# A nanobody against a TlpA family disulfide reductase

## The starting design

What is the target, and what is set against it? The target is a TlpA family protein disulfide reductase from Crocinitomicaceae, possibly one domain of a longer protein. The binder is a nanobody of 113 residues, numbered sequentially along the chain shown.

Target sequence: MRAINFTLLNQEGEMVALSDYKGKVVLLDFWASWCGPCRKENPNLVEAYNKYHKSKFKNGKGFEVLSVSLDKNEKAWIKAIEKDQLEWDGHVWDKKGQIARKYGVRSIPHGFLIDGEGNIVAQGNDIRGIGLHIEIEKMLE

Starting binder sequence: DVQLQASGGGSVQAGGSLRLSCVASQNNIEQYAVGWYRQVPGSQRERVALIISERIKYAGSVEGRFTISRDNAKNSIYLQMNNLKPEDSAVYYCRAVYDKEYWGQGTQVTVSS

This is the structural model for those sequences.
Amino acid sequence: MRAINFTLLNQEGEMVALSDYKGKVVLLDFWASWCGPCRKENPNLVEAYNKYHKSKFKNGKGFEVLSVSLDKNEKAWIKAIEKDQLEWDGHVWDKKGQIARKYGVRSIPHGFLIDGEGNIVAQGNDIRGIGLHIEIEKMLE
Amino acid sequence: DVQLQASGGGSVQAGGSLRLSCVASQNNIEQYAVGWYRQVPGSQRERVALIISERIKYAGSVEGRFTISRDNAKNSIYLQMNNLKPEDSAVYYCRAVYDKEYWGQGTQVTVSS
């Protein structure tokens, strides 16, 4: 299944598109600062980012996280990024929930693991906790 | 789609002031990042001022002289330009962006020495 392209704003007011990540393995993560389970999963995302960021994959080079926030309050969103140490560049705000709806995301956390060609290879419960690392390891060169 | 209508440009002597206005066609402009850009012939548009949510950013060349503001009740974005210099002469464009970007038609500002 091919991932749906979209464009959202980051915290600097710049447009960021999913297609900007072509050639990289991407975790597309839908979350919010008020979502307890999302916050509990964030350390696992940080661990995966640090471990695989510079890795080589069968269908891509590099691993990135594109975090899509469903927050309604910008300050809460930005504070949570800082507090949870989400130190990647890909942070965008789905203020109206439109992109979450296009992806069929009815509850969060919900992630999509996307290969360098833009295909969704795993999602949802399959990539929570240790499952995230398992699915990423399958894609390594 | 959002339609943006910019106005308030004109000619002024160096040291003078102008106030630009930009009216949006949609009632929910507060959800957009909004800003003012300017362009001289032969150059790319440069960002002058930006409101994103509750944060405001200015280009270094205009900080302290220009003030961007927003009136959500009037669906309007403003740029108060004080202590104008000849190098501020340009066509000024308002911009609104969320998942797509929208531009006003531009309004000319000319500052004579």
């Amino acid at each position: 299944m091919r991932a749906i392209n979209f464009t959202l704003l980051n915290q600097e007011g710049e447009m960021v598109a999913l297609s900007d990540y072509k050639g990289k393995v991407v975790l597309l993560d839908f979350w919010a600062s008020w979502c307890g389970p999302c916050r509990k999963e964030n350390p696992n995302l940080v661990e995966a980012y640090n471990k695989y960021h510079k890795s080589k994959f069968k269908n891509g080079k590099g691993f990135e996280v594109l975090s899509v926030s469903l927050d309604k309050n910008e300050k809460a969103w930005i504070k949570a990024i800082e507090k949870d140490q989400l130190e990647w560049d890909g942070h965008v705000w789905d203020k109206k929930g439109q992109i979450a709806r296009k992806y069929g995301v009815r509850s969060i956390p919900h992630g999509f693991l996307i290969d360098g060609e833009g295909n969704i290879v795993a999602q949802g419960n399959d990539i929570r906790g240790i499952g995230l690392h398992i699915e990423i390891e399958k894609m390594l060169e | 789609d959002v339609q943006l209508q910019a106005s308030g440009g004109g000619s002024v002597q160096a040291g003078g002031s102008l106030r630009l206005s930009c009216v949006a066609s949609q009632n929910n402009i507060e959800q957009y990042a909004v800003g003012w850009y300017r362009q001289v012939p032969g150059s790319q548009r440069e960002r002058v001022a930006l409101i994103i949510s509750e944060r405001i950013k200015y280009a270094g060349s205009v900080e302290g002289r220009f003030t961007i503001s927003r009136d959500n009740a009037k669906n309007s974005i403003y740029l108060q330009m004080n202590n104008l210099k000849p190098e501020d002469s340009a066509v000024y464009y308002c911009r609104a962006v969320y998942d797509k970007e929208y531009w006003g038609q531009g309004t000319q500002v000319t500052v004579s020495s």

How does the starting design sit? The modelling gives it no dependable placement on the target, so its contacts cannot be read with confidence. Every structure here is a computed model, and every gain or loss in binding is a forecast, not a laboratory result.

## CDR3 and CDR1 near Leu9

Val97 lies in CDR3, and in the starting design its partners are uncertain. The substitution V97A trims it to a smaller hydrophobic residue. Would you call the result a stronger or weaker predicted binder?

Prediction: stronger, by a plain margin. V97A is carried forward as the new baseline. Ala97 now makes a light contact with the target's Leu9. A smaller side chain may let CDR3 settle more easily against this hydrophobic residue.

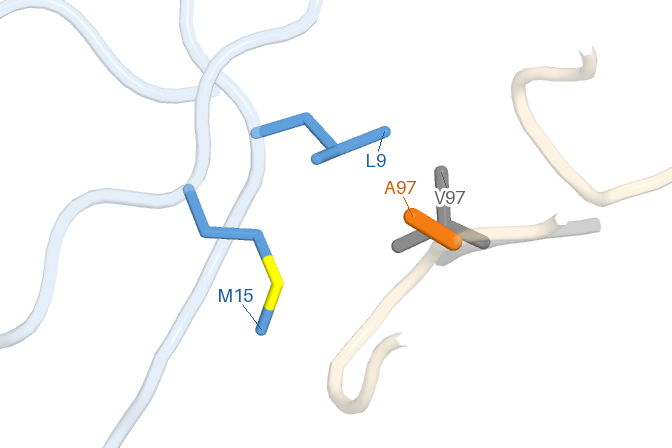
Close-up of V97A with the target's Leu9 and Met15; the old side chain is gray, the new one orange and the target's residues blue. These views use one predicted model apiece and draw its polar contacts as dashes; the text follows the consensus of the predictions, so the two can differ.

The next variant combines L50P in CDR2 with R95K and Y98T in CDR3. In the baseline, Leu50 lightly meets the target's Glu12 and Gly13, the Arg95 side chain hydrogen-bonds to the backbone of Gly13, and Tyr98 rests against Lys96. Is this set predicted to be favourable or unfavourable for binding?

Prediction: unfavourable, by a large margin. The baseline stays. None of the three new residues has a reliably modelled contact. Losing the aromatic ring at 98 may contribute, but the three changes cannot be separated.

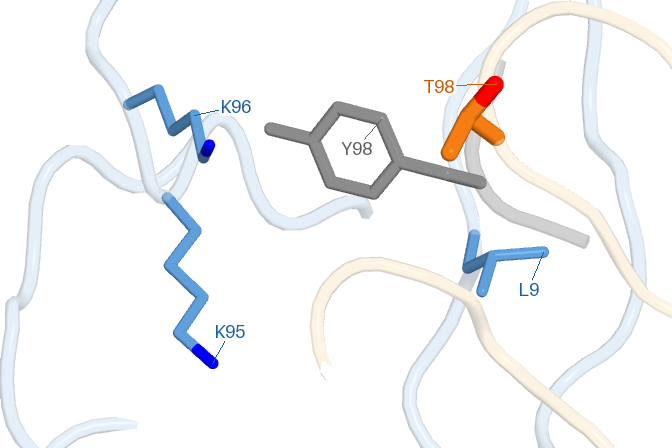
Close-up of Y98T, laid onto the earlier design's pose, with the target's Leu9, Lys95 and Lys96.

Ala33, in CDR1, lightly touches the target's Leu9. A33G removes its methyl group. Does this leave the predicted binding intact?

Prediction: no, it impairs binding, and the baseline is kept. The contact at 33 can no longer be placed with confidence. Glycine offers no side chain to Leu9 and makes the loop more flexible, either of which could matter.

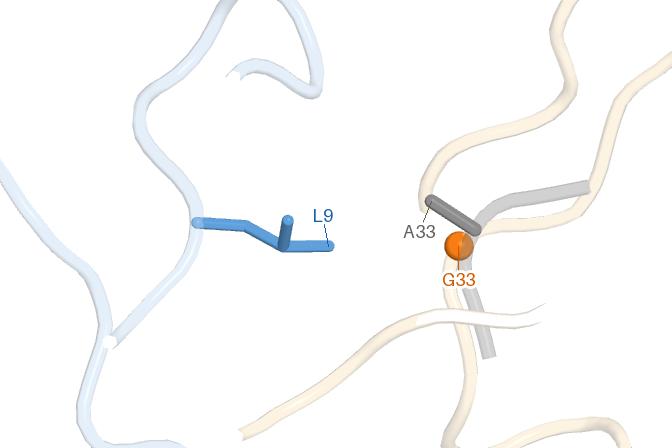
Close-up of A33G with the target's Leu9.

## CDR2 along Glu74, CDR3 beside Met15

Now take S53T and K57P in CDR2 together with D99S in CDR3. Ser53 hydrogen-bonds to the target's Glu74 and lies against Glu74 and Trp93. Lys57 forms a salt bridge with Glu12, while Asp99 grazes Thr7, Met15 and Gln98. How does this variant compare with the baseline in its predicted affinity for the target?

Prediction: it falls short, and the baseline stands. The model offers no trustworthy contacts for the new residues. Proline cannot replace lysine's charge opposite Glu12, a plausible part of the loss, though the joint test assigns no shares.

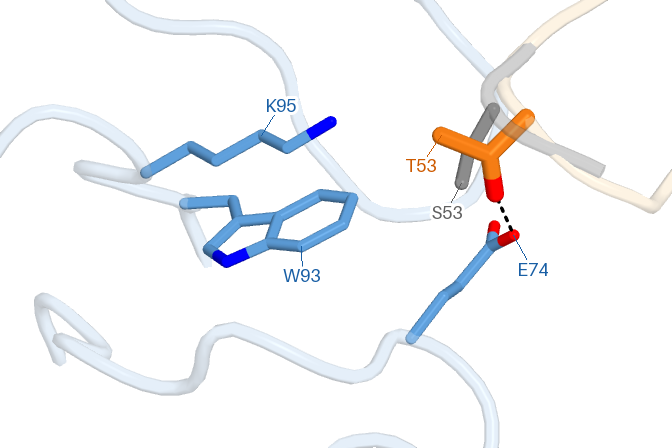
Close-up of S53T with the target's Glu74, Trp93 and Lys95.

Another variant joins R55Y in CDR2 to D99N and E101D in CDR3. The Arg55 side chain hydrogen-bonds to the backbone of the target's Gln11 and forms a salt bridge with Glu74. Asp99 makes the light contacts already described, and Glu101 sits against Met15. Does this set do anything to predicted binding at all?

Prediction: yes, it weakens it greatly. The baseline is unchanged. The three replacements have no settled contacts. Tyrosine's rigid ring may be a poor stand-in for flexible arginine, but this variant cannot show which substitution does the harm.

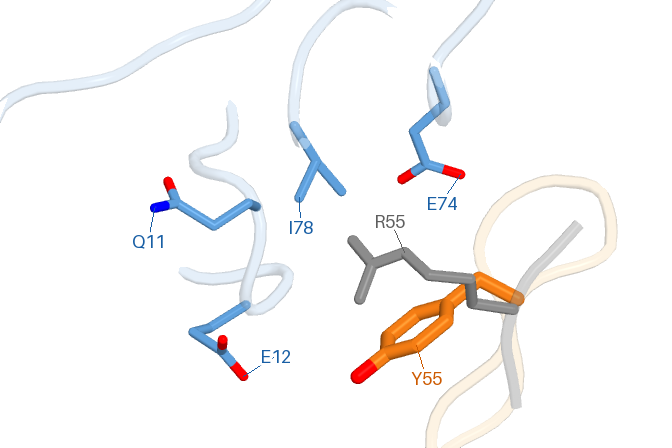
Close-up of R55Y, laid onto the earlier design's pose, with the target's Gln11, Glu12, Glu74 and Ile78.

Lys100, in CDR3, has only a slight contact with the target's Met15. K100S makes the residue shorter and uncharged. Is the result predicted to be a stronger or weaker binder?

Prediction: neither; it is comparable to before, and the baseline remains. Ser100 keeps a slight contact with Met15. With so little contact either way, the side chain here probably matters little.

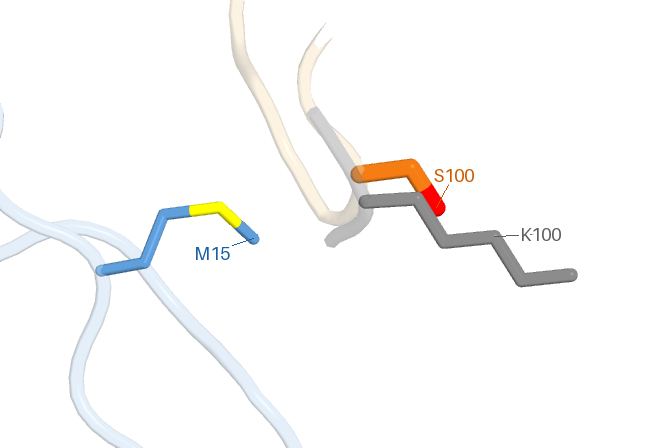
Close-up of K100S with the target's Met15.

Ile52, in CDR2, lightly meets the target's Asn10, Gln11, Glu12, Gly13 and Glu74. I52H puts a polar ring in its place. Is the substitution predicted to be favourable or unfavourable?

Prediction: unfavourable, and the baseline holds. His52 has no firmly modelled contact. The loss of a flexible hydrophobic side chain is a likely reason.

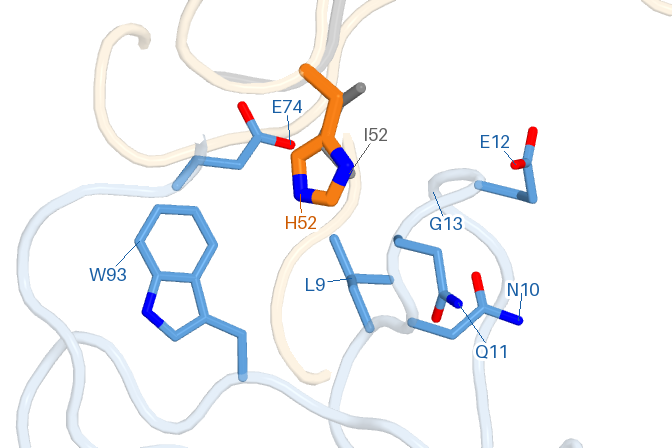
Close-up of I52H with the target's Leu9, Asn10, Gln11, Glu12, Gly13, Glu74 and Trp93.

Glu101, in CDR3, lies against the target's Met15. E101M would set one methionine near another. Does it leave predicted binding intact?

Prediction: no, it impairs it, and the baseline is retained. Met101 has no dependable contact in the model. Hydrophobic matching alone would suggest otherwise, and the contacts do not explain the loss.

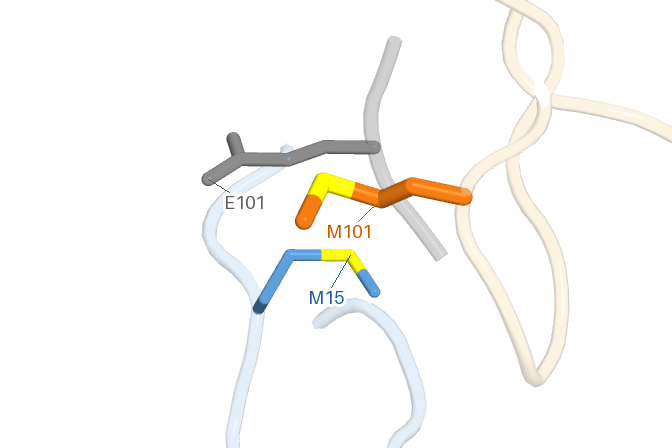
Close-up of E101M with the target's Met15.

## Lys96, Glu74 and Gly13

Tyr98, in CDR3, rests against the target's Lys96. Y98W exchanges one aromatic residue for a larger one. How does this variant compare with the baseline in predicted affinity?

Prediction: it matches the baseline closely and does not replace it. Trp98 still covers Lys96. Elsewhere, the binder's Arg47 gains a salt bridge with Glu12, while Gln31 loses its packing against Lys96. Keeping an aromatic ring beside the lysine probably preserves the main contact.

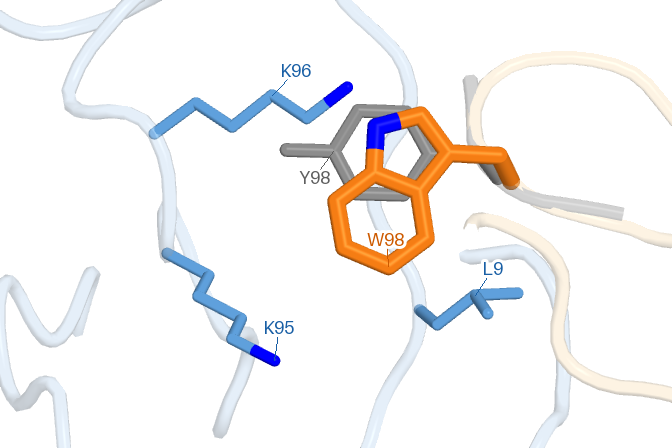
Close-up of Y98W with the target's Leu9, Lys95 and Lys96.

Ser53, in CDR2, hydrogen-bonds to the target's Glu74 and nestles against Glu74 and Trp93. S53R introduces a long, positively charged side chain. Does it do anything to predicted binding?

Prediction: yes, it weakens it, so the baseline stays. Arg53 has no clear modelled contact. An opposite charge near Glu74 might seem helpful, so the added bulk is the likelier problem.

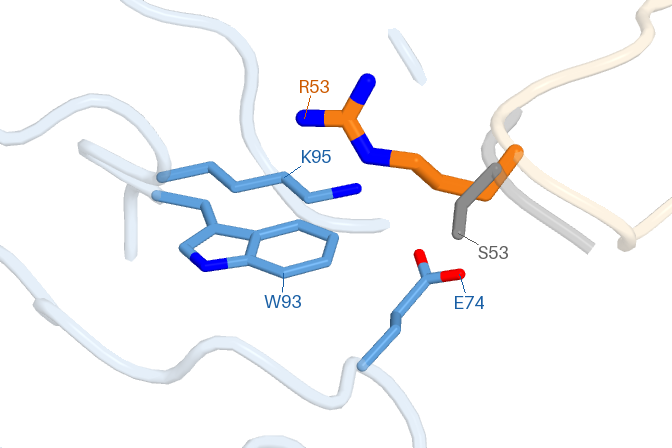
Close-up of S53R with the target's Glu74, Trp93 and Lys95.

Arg55, in CDR2, makes its side-chain hydrogen bond to the backbone of Gln11 and its salt bridge with Glu74. R55I gives up both for a hydrophobic side chain. Is a stronger or a weaker binder expected?

Prediction: neither; the two are comparable, and the baseline is kept. Ile55 lies against the target's Glu74 and Lys75. Arg47 gains a salt bridge with Glu12, and the Lys57 side chain hydrogen-bonds to the backbone of Gln11, while Ser53 loses its hydrogen bond to Glu74. The new contacts may offset those lost.

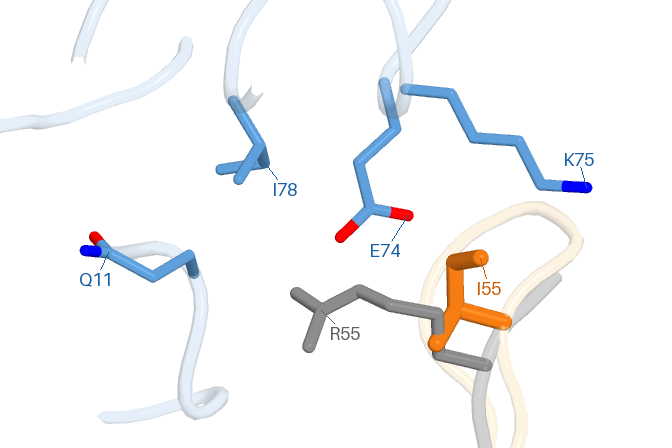
Close-up of R55I with the target's Gln11, Glu74, Lys75 and Ile78.

The Arg95 side chain, in CDR3, hydrogen-bonds to the backbone of the target's Gly13. R95E turns a positive charge into a negative one. Is that predicted to be favourable or unfavourable?

Prediction: unfavourable, by a large margin, with no change of baseline. Glu95 has no reliable contact. Reversing the charge close to the target's acidic Glu12 is a plausible cause.

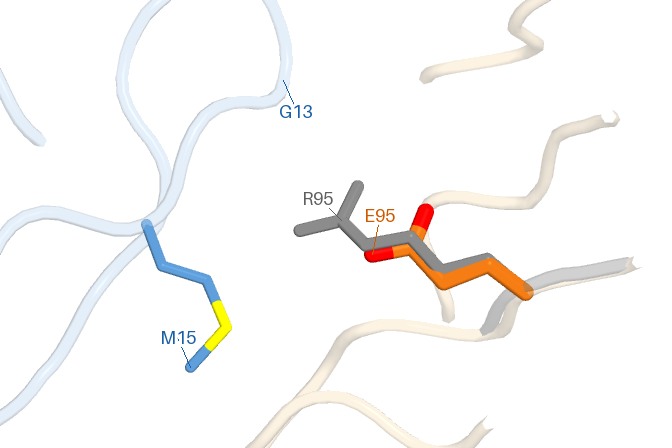
Close-up of R95E, laid onto the earlier design's pose, with the target's Gly13 and Met15.

R55V again replaces the arginine that reaches Gln11 and Glu74, this time with a small hydrophobic residue. Does predicted binding stay intact?

Prediction: yes, essentially untouched, and the baseline remains. Val55 sits against Glu74. Arg47 gains its salt bridge with Glu12, Ile52 lies against Trp93, and Ser53 hydrogen-bonds to Lys95 instead of engaging Glu74. Gln31 loses its packing on Lys96. As with isoleucine, rearranged contacts may make up for the missing charge.

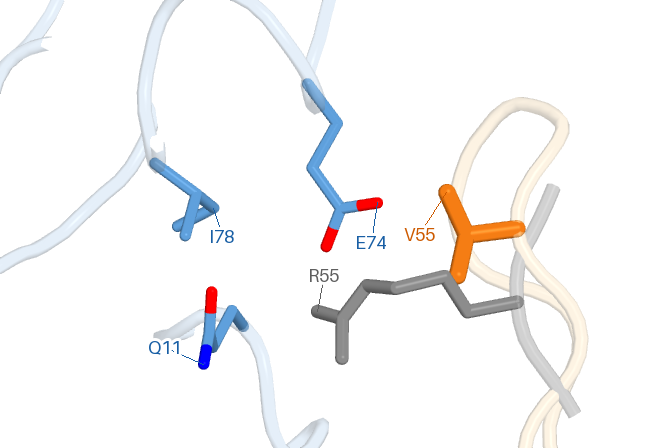
Close-up of R55V with the target's Gln11, Glu74 and Ile78.

R95Y puts an uncharged aromatic residue where Arg95 holds the backbone of the target's Gly13. How does this variant compare with the baseline in predicted affinity?

Prediction: it falls short, and the baseline stands. Tyr95 has no contact the model can place firmly. Losing the positive charge may be part of the reason.

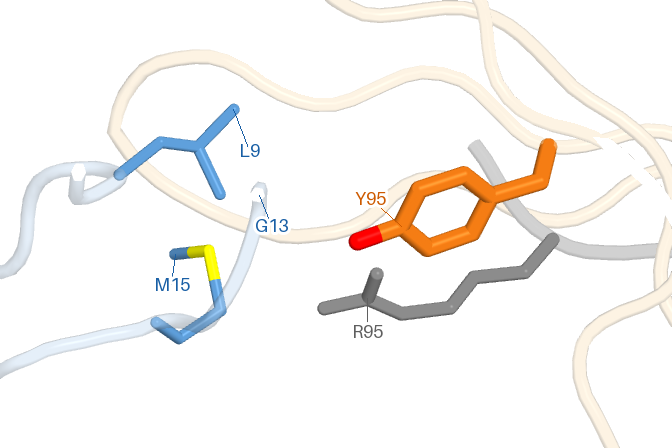
Close-up of R95Y with the target's Leu9, Gly13 and Met15.

R55Y now appears alone, replacing the arginine that contacts Gln11 and Glu74. Does it do anything to predicted binding by itself?

Prediction: yes, it weakens it, and the baseline is unchanged. Tyr55 has no well-defined contact. Since isoleucine and valine are tolerated here, lost charge is not a sufficient explanation; the bulky, rigid ring may fit poorly.

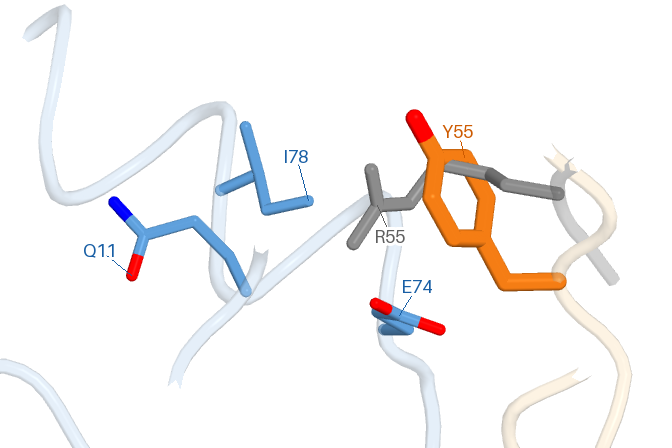
Close-up of R55Y with the target's Gln11, Glu74 and Ile78.

## The centre of CDR2 and its neighbours

Ile52 has light contacts with the target from Asn10 to Gly13 and with Glu74. I52M keeps the residue hydrophobic but makes it longer and unbranched. Would the result be a stronger or weaker predicted binder?

Prediction: stronger, by a large margin. I52M joins V97A in the new baseline. Met52 lies firmly against Glu74, and Arg47 pairs with Glu12. The backbones of Ser53 and Arg55 now hydrogen-bond to Glu74, though Ser53 loses its earlier hydrogen bond there. Methionine's length and flexibility may suit this surface better.

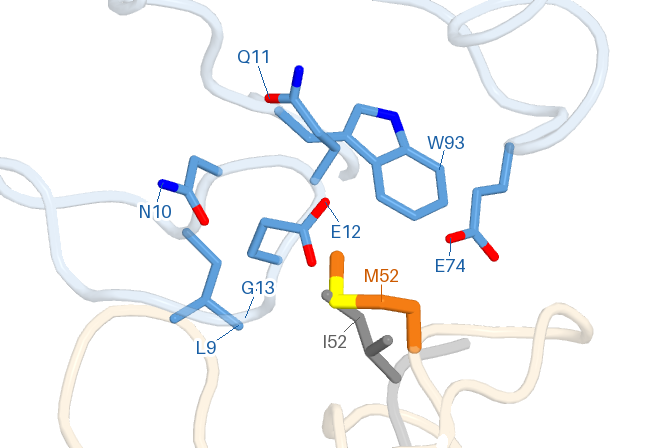
Close-up of I52M with the target's Leu9, Asn10, Gln11, Glu12, Gly13, Glu74 and Trp93.

The next variant combines E30D and Q31N in CDR1 with R55S in CDR2. Glu30 grazes the target's Lys95, and Gln31 hydrogen-bonds to Lys96 and lies against it. Arg55 keeps its side-chain bonds to Gln11 and Glu74, plus the backbone bond to Glu74. Is this set predicted to be favourable or unfavourable?

Prediction: favourable, by a plain margin, and all three substitutions enter the baseline. Asp30 has no steady contact, while Asn31 still covers Lys96. Ser55 hydrogen-bonds to Glu74 through both backbone and side chain, and Met52 now also meets Trp93. A small polar residue at 55 may suit Glu74, but the gain belongs to the set.

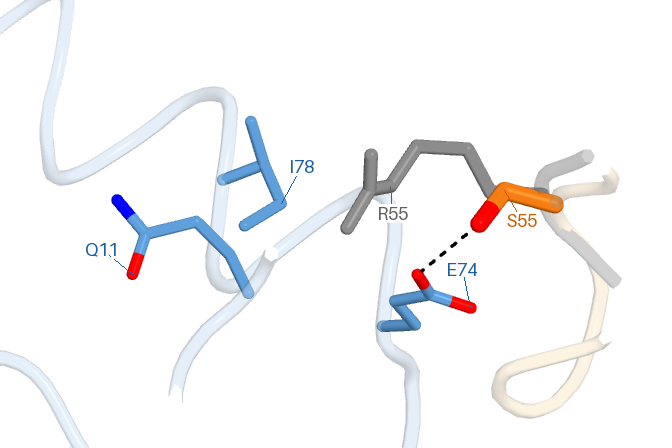
Close-up of R55S with the target's Gln11, Glu74 and Ile78.

## The final design

Which design is best overall? It is this last baseline, carrying E30D, Q31N, I52M, R55S and V97A. It is predicted to bind far better than the starting design, and its modelled interface is now confident.

Final binder sequence: DVQLQASGGGSVQAGGSLRLSCVASQNNIDNYAVGWYRQVPGSQRERVALIMSESIKYAGSVEGRFTISRDNAKNSIYLQMNNLKPEDSAVYYCRAAYDKEYWGQGTQVTVSS

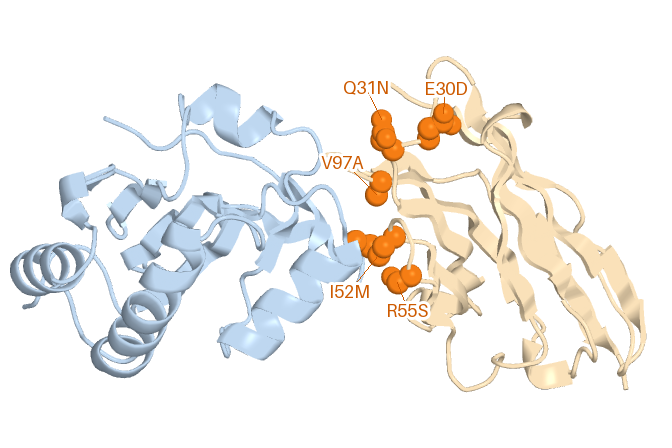
The whole final complex, with the target pale blue, the binder pale orange and the side chains that differ from the start shown as orange spheres.

## What this target wants from a binder

Which positions carry the interface? In CDR2, the predictions favor a flexible hydrophobic residue at 52, where methionine surpasses isoleucine and histidine falls behind. They favor small serine at 53, beside Glu74 and Trp93; arginine there is unfavourable, and threonine appears only in a losing combination. Position 55 accepts arginine, isoleucine or valine about equally, and serine within a favourable set, but not tyrosine.

Where does charge matter? Arg47 and Lys57 pair with the target's Glu12. Arg95 reaches the backbone of Gly13, and the predictions favor keeping it: glutamate and tyrosine both lose, as does a combination containing lysine.

What suits the remaining contacts? An aromatic residue at 98, tyrosine or tryptophan, suits the lysines at 95 and 96, with Asn31 also against Lys96. Small alanines at 33 and 97 suit Leu9. Glu101 is best kept beside Met15, although the reason is unclear. Asp99, which hydrogen-bonds to Gln98 in the final model, was replaced only in losing combinations, so its own weight is unknown. Position 100 appears tolerant.

What should be avoided? The predictions advise against bulk at 53, a rigid aromatic ring at 55, a negative charge at 95 and glycine at 33. Proline at 50 or 57 is suspect too, though it was tried only alongside other changes.